# Mutating a minibinder against archemetzincin

The target is archemetzincin from a Deltaproteobacteria bacterium.

Target sequence: MIVHLLPFGEVEGGLLLHLAEELPKVVEVSVKIEVPLLFPRDSYHRWRKQYLADPFLEVLPQGGVGIRYVGLVDEDLYVPGLNFVFGVADPDRGRAIVALARLRQDFYGLEPDKELFYERSLKEVVHELGHTWGLPHCPDPRCIMHFSNSLYDTDRKGTQFCERCRQKLAHFL

Starting binder sequence: MKSKEEKVMELKQELLELANELNELVEGHEETPEAKKLYDKARKTINQALVKLNPEMEEPLKESKKKLIEVMKELEEEMKKF

Folding the sequences together gives this model.
């Protein structure tokens, strides 16, 4: 299984290297960091100061057997009907995106914390990859597949799949 | 009888619903400096409330909800001018 990390525009190189180092410790994958993509046109919402998520998904390559694509966007993303998203998966096409901006402490006017940002980013990438492997949300609040729509939820859960979710992953890894 | 955690999660849901109403309120309207300032204040209130969700935050969340409703009313009035 190869996971391709595709940064959109400027994404911190230290984060990309961290993800490439840590992802193989969580799941049996190899990681390739790709050259940056341009932002899609006409995705920006001026009132919200946010970008629509779907245009970013649509420019990603489609995955397949042994291949997944994860887009990384250091901006605030939303989908219609929601205030924001931390990420969105396209399971049928083996691809996902992760929104990085809200994972930073300074987004909220708090003191920056690089280690926390890196940990949160890893959790979101693993969570979205789990969806591309057919996993639904898990009711176990410590499982990485547990639903998270706040940083409190993200910070409480672990980075690992629970036993039940690991058994379901046997088909992909 | 609801736990503190359950009450906080209900307030979180209410704030998310108000966030949807905020975005519906501005849908299709032109940005004016005054309306944008009120919208940004409402968004900041929502974002700051959502980052600190624990059982001890019930009263701060109620205050955030009240402030958000007041700011949204001001925004609505601002958008009706002329």
């Amino acid at each position: 299984m190869i996971v391709h990390l595709l940064p959109f525009g400027e994404v911190e190189g230290g984060l990309l290297l961290h993800l490439a180092e840590e992802l193989p410790k969580v799941v049996e994958v190899s990681v390739k960091i790709e050259v940056p993509l341009l932002f899609p046109r006409d995705s920006y919402h001026r009132w919200r100061k946010q970008y629509l998520a779907d245009p970013f998904l649509e420019v990603l390559p489609q995955g397949g057997v042994g291949i997944r694509y994860v887009g990384l966007v250091d901006e605030d993303l939303y989908v219609p009907g929601l205030n924001f998203v931390f990420g969105v998966a396209d399971p049928d096409r083996g691809r996902a995106i992760v929104a990085l901006a809200r994972l930073r402490q300074d987004f909220y006017g708090l003191e920056p914390d690089k280690e926390l940002f890196y940990e949160r980013s890893l959790k979101e990438v693993v969570h979205e990859l789990g969806h591309t492997w057919g996993l639904p949300h898990c009711p176990d609040p410590r499982c990485i597949m547990h639903f998270s729509n706040s940083l409190y939820d993200t910070d409480r859960k672990g980075t690992q799949f629970c036993e039940r979710c690991r058994q379901k992953l046997a088909h992909f890894l | 009888m609801k736990s503190k955690e359950e009450k906080v999660m209900e307030l979180k849901q209410e704030l998310l619903e108000l966030a949807n109403e905020l975005n519906e309120l501005v849908e299709g309207h032109e940005e004016t400096p005054e309306a944008k300032k009120l919208y940004d204040k409402a968004r900041k209130t929502i974002n700051q409330a959502l980052v600190k969700l624990n059982p001890e935050m019930e009263e701060p969340l109620k205050e955030s909800k009240k402030k958000l409703i007041e700011v949204m009313k001001e925004l609505e009035e601002e958008m009706k001018k002329f």

All structures and changes in binding described here are computed predictions, not measurements.

## Trial 1: L16→R/L53→Y

Mutating the binder with L16→R in helix 1 and L53→Y in a loop is predicted to weaken binding greatly. Both leucines only graze the target, L16 at N149 and L53 at S150 and Y152. With the larger, more polar replacements, the binder cannot be placed reliably, so the contacts offer no explanation. The starting design stays.

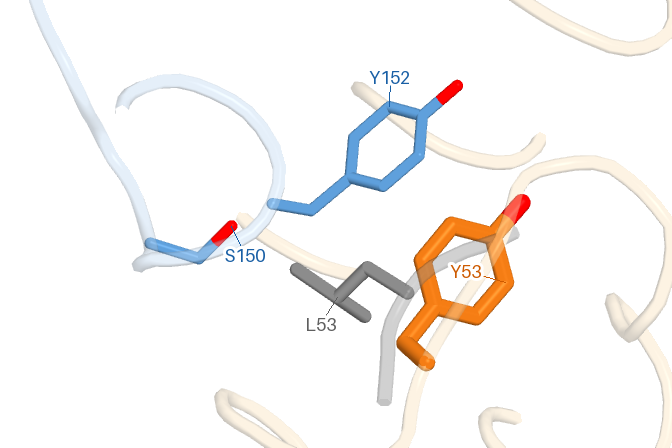
The binder's L53→Y mutation, with the old side chain in gray, the new one in orange, and target residues S150 and Y152 in blue. In every panel, a dashed line is a polar contact in that particular model; a bond that most other predictions lack is treated as absent in the text.

## Trial 2: E31→Q/D40→T

The pair E31→Q/D40→T is predicted to diminish binding sharply. The binder's loop residue E31 forms a salt bridge with target R46, and D40 in helix 2 forms one with target K49. Neutral side chains cannot make these charge pairs, a likely reason for the loss, though the variant's position on the target is uncertain. Neither mutation is kept.

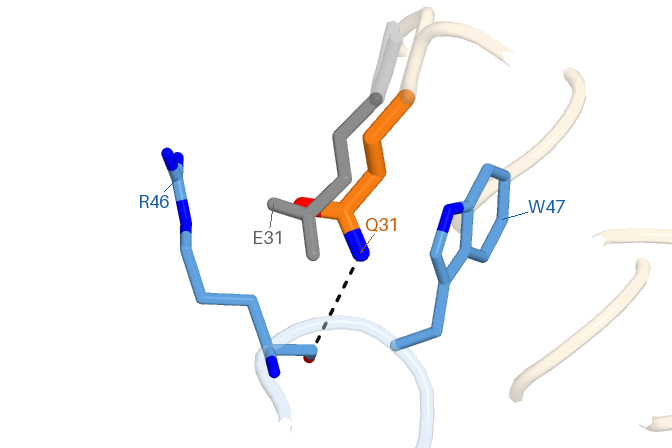
The binder's E31→Q mutation beside target R46 and W47.

## Trial 3: L16→M/V51→W

Combining L16→M in helix 1 with V51→W in helix 2 is predicted to weaken binding. In the starting design, L16 brushes target N149 and V51 rests against target Y108. Both replacements are hydrophobic, but tryptophan is far bulkier than valine and may be hard to fit. Without a dependable model of this complex, that remains a guess, and the starting design stands.

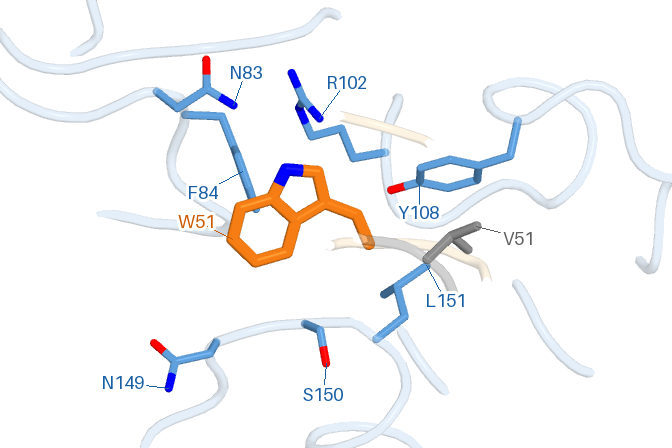
The binder's V51→W mutation among target residues including F84, R102, Y108 and L151.

## Trial 4: I46→L/L50→S

Together, the helix 2 mutations I46→L/L50→S are predicted to strengthen binding. Binder position 46 skims target N83 both before and after. L50 has only glancing contact with target N83, F84 and S150, whereas the smaller S50 sits against F84.

Elsewhere, binder L16 now meets target L82. The binder also gives up K12's salt bridge to target D153 and the hydrogen bonds from N20 and E31 to the target backbone at G81 and W47, respectively. A small shift in how the helices sit may outweigh those losses, but neither mutation can be credited alone. This becomes the best design so far.

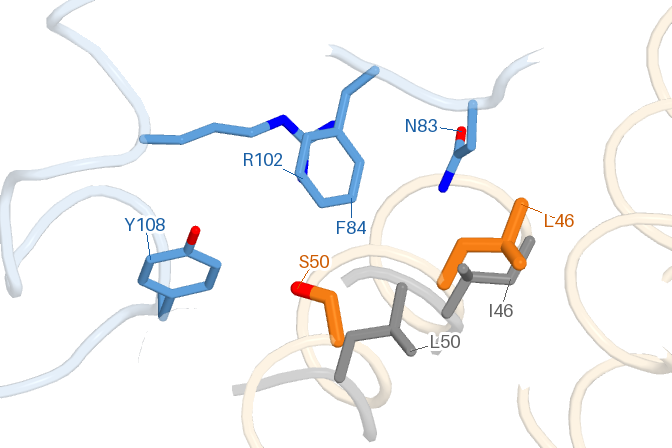
The binder's I46→L/L50→S mutations with target N83, F84, R102 and Y108.

## Trial 5: A35→D

Added to that design, A35→D in helix 2 is predicted to leave binding about the same. Alanine and aspartate both lie against target W47, and the new carboxylate gains no salt bridge. The position seems to tolerate a charge without profiting from it, and A35 stays.

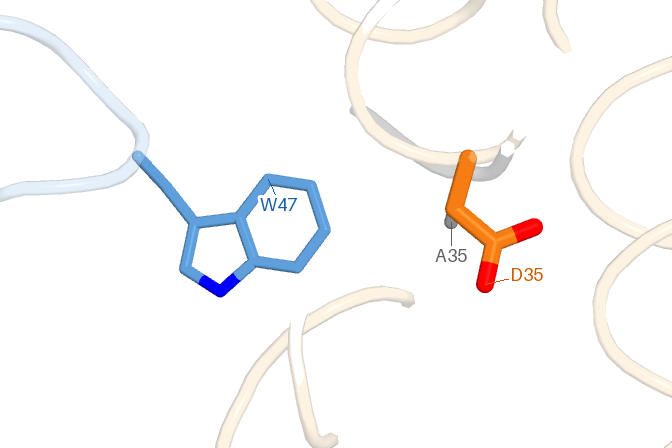
The binder's A35→D mutation next to target W47.

## Trial 6: V51→F

On its own, V51→F in helix 2 is predicted to boost binding. Valine reaches only Y108 on the target, while the phenylalanine ring spans Y108, L110 and L151. Covering more of this hydrophobic patch probably accounts for the gain.

Other contacts shift too. Binder E31 regains its hydrogen bond to the backbone of target W47, binder R43 adds one to the backbone of target N83, and binder L46 settles against N83. Meanwhile, binder S50 and L53 lose their snug fit with target F84 and S150, respectively. The best design so far now carries I46→L/L50→S/V51→F.

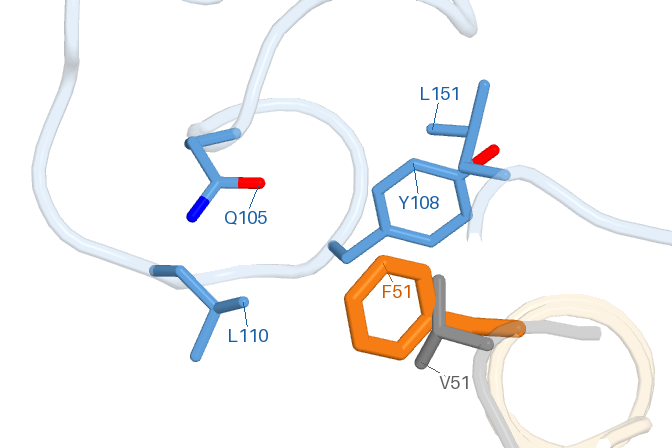
The binder's V51→F mutation with target Q105, Y108, L110 and L151.

## Trial 7: N23→E/Q48→E

Introducing N23→E in helix 1 and Q48→E in helix 2 is predicted to diminish binding. E23 leans on target R48 just as the asparagine does, without forming a salt bridge, and E48 loses the glutamine's faint contact with target Y108.

Binder S50 gains contacts with target N83 and F84, but target W47 loses its hydrogen bonds with binder H29 and E31 and its contact with A35. That looser hold on W47 may be the greater cost. The pair is dropped.

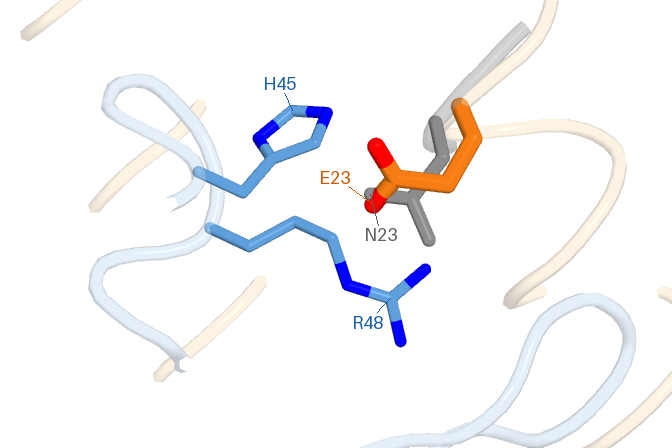
The binder's N23→E mutation near target H45 and R48.

## Trial 8: E31→M/R43→T

The double mutation E31→M/R43→T is predicted to weaken binding severely. Binder R43, in helix 2, sits near the like charges of target R48 and R102, yet it also hydrogen bonds to target Q50 and N83. Threonine would relieve the repulsion but is probably too short to keep those bonds, and methionine cannot replace E31's salt bridge to target R46. No trustworthy bound structure emerges to separate these effects, and both mutations are discarded.

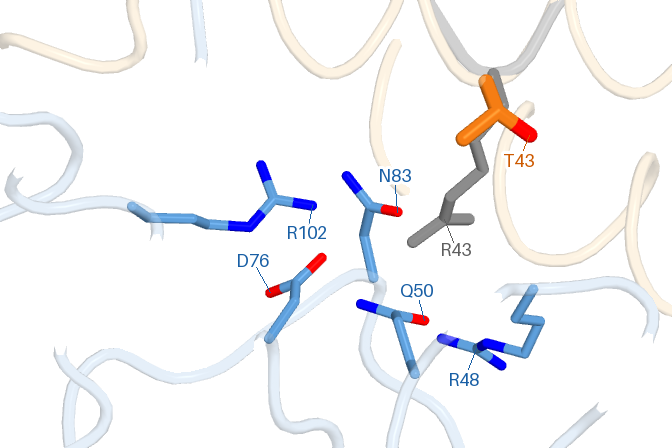
The binder's R43→T mutation, overlaid on the earlier design's pose, with target R48, Q50, D76, N83 and R102.

## Trial 9: N47→D/F51→V

In helix 2, N47→D/F51→V is predicted to diminish binding greatly. D47 turns the asparagine's hydrogen bond with target R102 into a salt bridge and touches target Y108 as well as F107. Returning to valine, however, gives up target L110 and L151, and binder L46 eases away from target N83.

Losing the ring probably explains part of the drop, in line with trial 6. The aspartate's own effect is unknown, but its salt bridge does not rescue the pair. N47 and F51 remain.

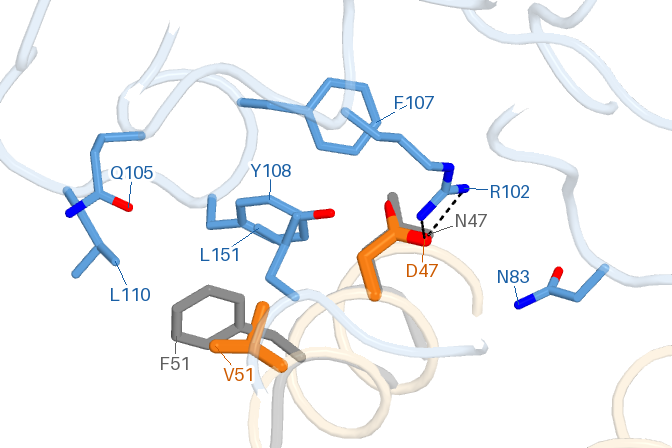
The binder's N47→D/F51→V mutations with target residues including R102, F107, Y108, L110 and L151.

## Trial 10: K12→E

Reversing a charge in helix 1 with K12→E is predicted to weaken binding substantially. Lysine and glutamate both lie against target N149 and hydrogen bond to it, so the direct contacts do not explain the result. Longer-range electrostatics might: target D153, the lysine's salt bridge partner in the starting design, could repel a glutamate. The binder keeps K12.

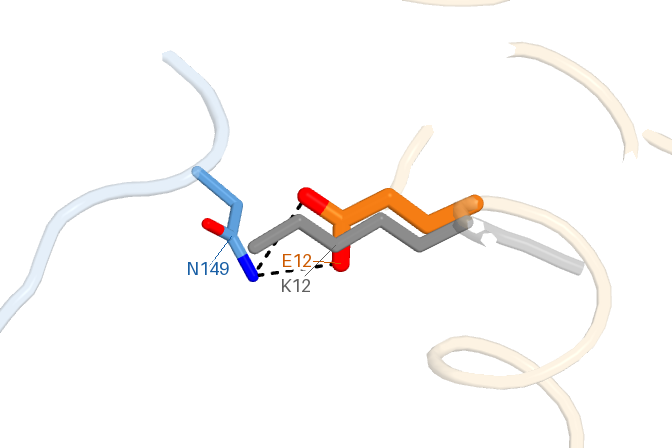
The binder's K12→E mutation beside target N149.

## Trial 11: Y39→R/E56→Q

Pairing Y39→R in helix 2 with E56→Q in a loop is predicted to diminish binding steeply. Y39 lays its ring against target W47 and R48, while E56 only skims target Y152. Arginine would remove that ring and bring positive charge to an already basic stretch of the target. This makes it the likelier culprit, although it is not tested alone and the variant's placement is unresolved. Neither mutation goes forward.

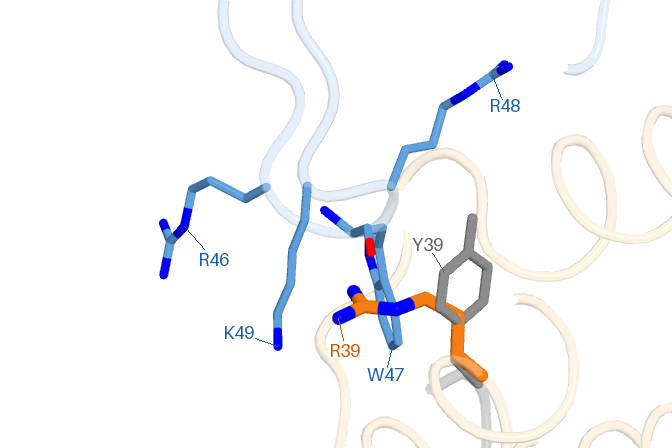
The binder's Y39→R mutation, overlaid on the earlier design's pose, with target R46, W47, R48 and K49.

## Trial 12: A19→M/E56→A

The combination A19→M/E56→A is predicted to weaken binding by a wide margin. Binder A19, in helix 1, sits directly against target N83, where a long methionine may not fit. Shortening E56 could also cost its light contact with target Y152. The modelled complex is too uncertain to confirm either idea, and the best design so far is unchanged.

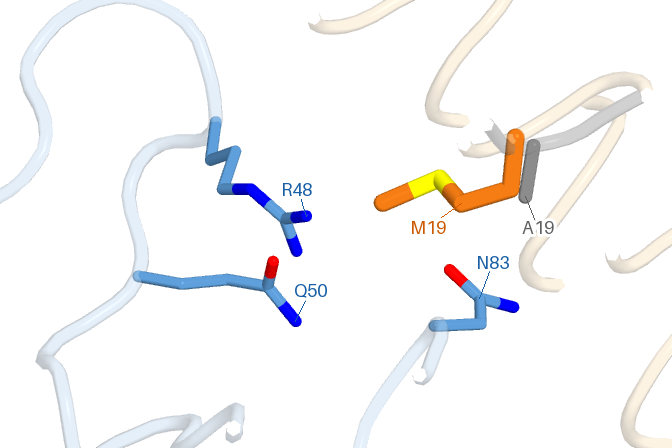
The binder's A19→M mutation with target R48, Q50 and N83.

## Trial 13: E31→R/L53→Y

Changing two loop residues with E31→R/L53→Y is predicted to diminish binding heavily. E31 pairs with target R46, so an arginine would be expected to turn attraction into repulsion. L53 hydrogen bonds to target S150 through its backbone, which tyrosine could also do unless its bulk moves the loop. No clear binding arrangement is found, and the pair is set aside.

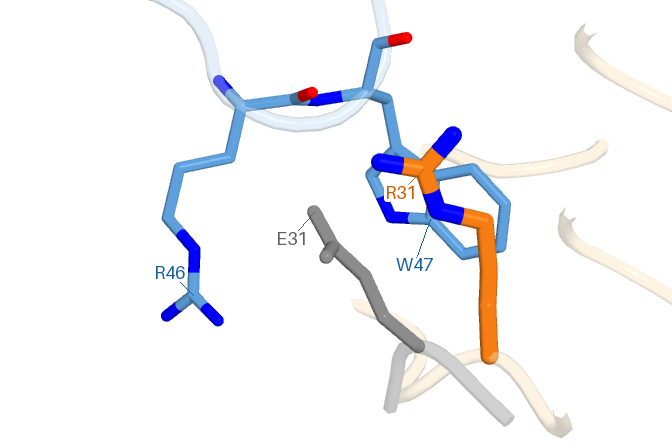
The binder's E31→R mutation, overlaid on the earlier design's pose, with target R46 and W47.

## Trial 14: K12→Y/E56→L

Making K12→Y/E56→L is predicted to weaken binding greatly. Y12 loses the lysine's hydrogen bond to target N149 and merely brushes target F84. L56 has no lasting contact in place of the glutamate's slight one with target Y152, and binder R43 loses its bond to the backbone of target N83. The binder seems to trade polar contacts for little new packing, and neither mutation is retained.

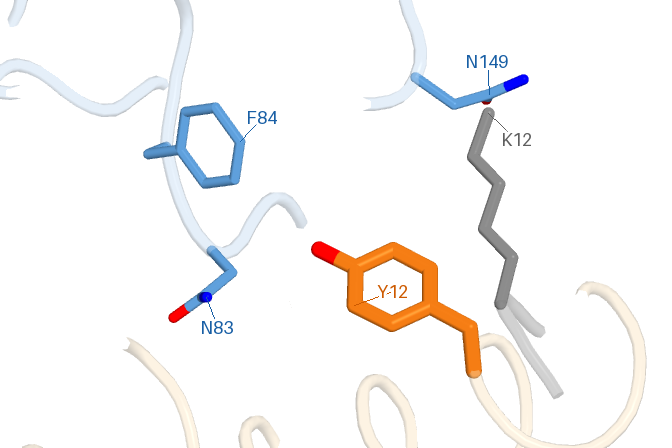
The binder's K12→Y mutation with target N83, F84 and N149.

## Trial 15: K12→I

The single mutation K12→I is predicted to diminish binding sharply. Isoleucine's short, branched side chain has no charge and cannot hydrogen bond to target N149. The variant has no reliable bound structure, but alongside the glutamate and tyrosine results, it suggests that this position favors lysine's reach and positive charge. K12 stays.

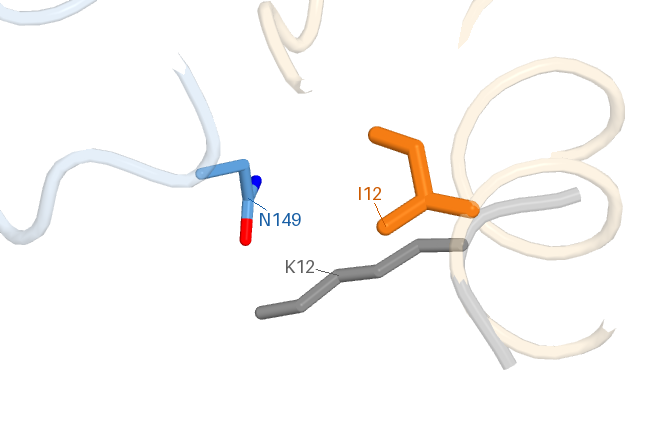
The binder's K12→I mutation, overlaid on the earlier design's pose, with target N149.

## Trial 16: E5→Y

Near the start of helix 1, E5→Y is predicted to weaken binding severely. E5 forms a salt bridge with target R156 in the starting design, but it has no persistent contact in the best design so far, and Y5 makes none either. Binder S50 and L53 even gain packing against target F84 and S150. The contacts leave this loss unexplained, and E5 is retained.

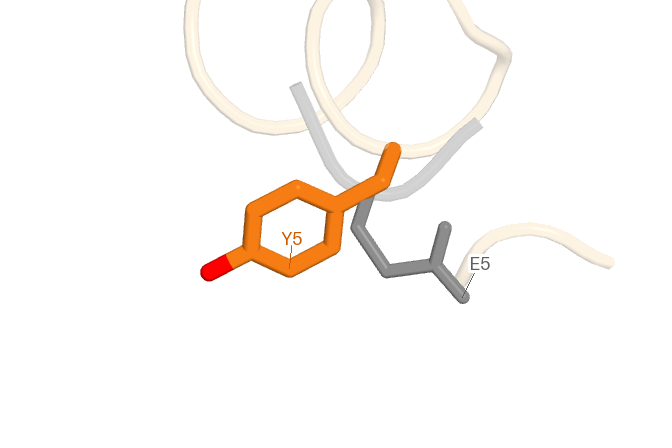
The binder's E5→Y mutation, with no target residue near enough to be drawn.

## Trial 17: E31→I

The loop mutation E31→I is predicted to diminish binding greatly. E31 nestles against target R46 and W47, forming a salt bridge with the first and a hydrogen bond with the backbone of the second. An isoleucine side chain can make neither bond. Although the variant cannot be positioned with confidence, E31 is changed alone here, which supports the idea that its carboxylate matters. The glutamate stays.

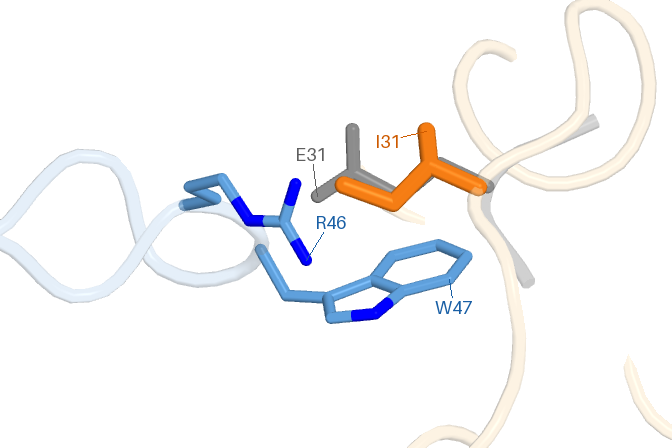
The binder's E31→I mutation beside target R46 and W47.

## The final design: I46→L/L50→S/V51→F

The best design overall comes from trial 6. It is predicted to bind far more strongly than the starting design, and its interface is modelled with confidence.

Final binder sequence: MKSKEEKVMELKQELLELANELNELVEGHEETPEAKKLYDKARKTLNQASFKLNPEMEEPLKESKKKLIEVMKELEEEMKKF

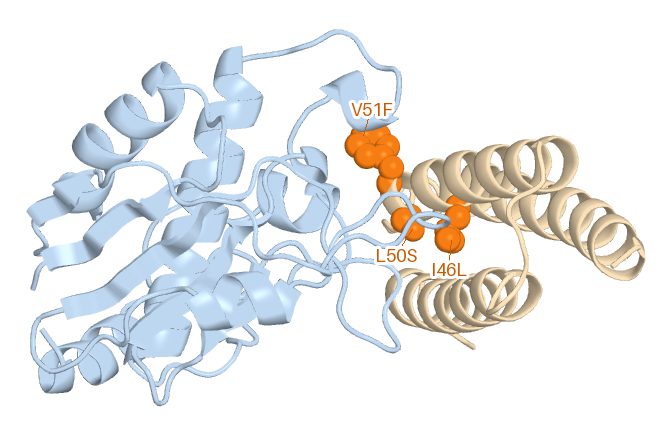
The whole final complex, with the target in pale blue, the binder in pale orange, and side chains that differ from the start as orange spheres.

## What this target wants from a binder

Along the target's basic loop from R46 to K49, the predictions favor well-placed acids and close packing around W47. Glutamate at binder position 31 has the clearest support. Binder D40 pairs with target K49, while V26, H29, A35 and the aromatic Y39 gather around target W47. Extra acid is no automatic benefit, as A35→D shows.

At the hydrophobic patch of target Y108, L110 and L151, the predictions favor phenylalanine over valine at binder position 51. Tryptophan fares poorly, though it appears only alongside another mutation.

Around target N83 and F84, the favored binder has a small A19, the L46/S50 pair, and R43 as a long hydrogen bond donor. Nearby, binder N47 offers a polar partner to target R102. In helix 1, the predictions prefer lysine at position 12, facing target N149, and glutamate at position 5, for reasons the contacts do not reveal.

The predictions argue most directly against replacing binder E31, K12 or E5, or shrinking F51 back to valine. Paired mutations also suggest avoiding more bulk at positions 19 and 53, a positive charge at 39, and a short side chain at 43.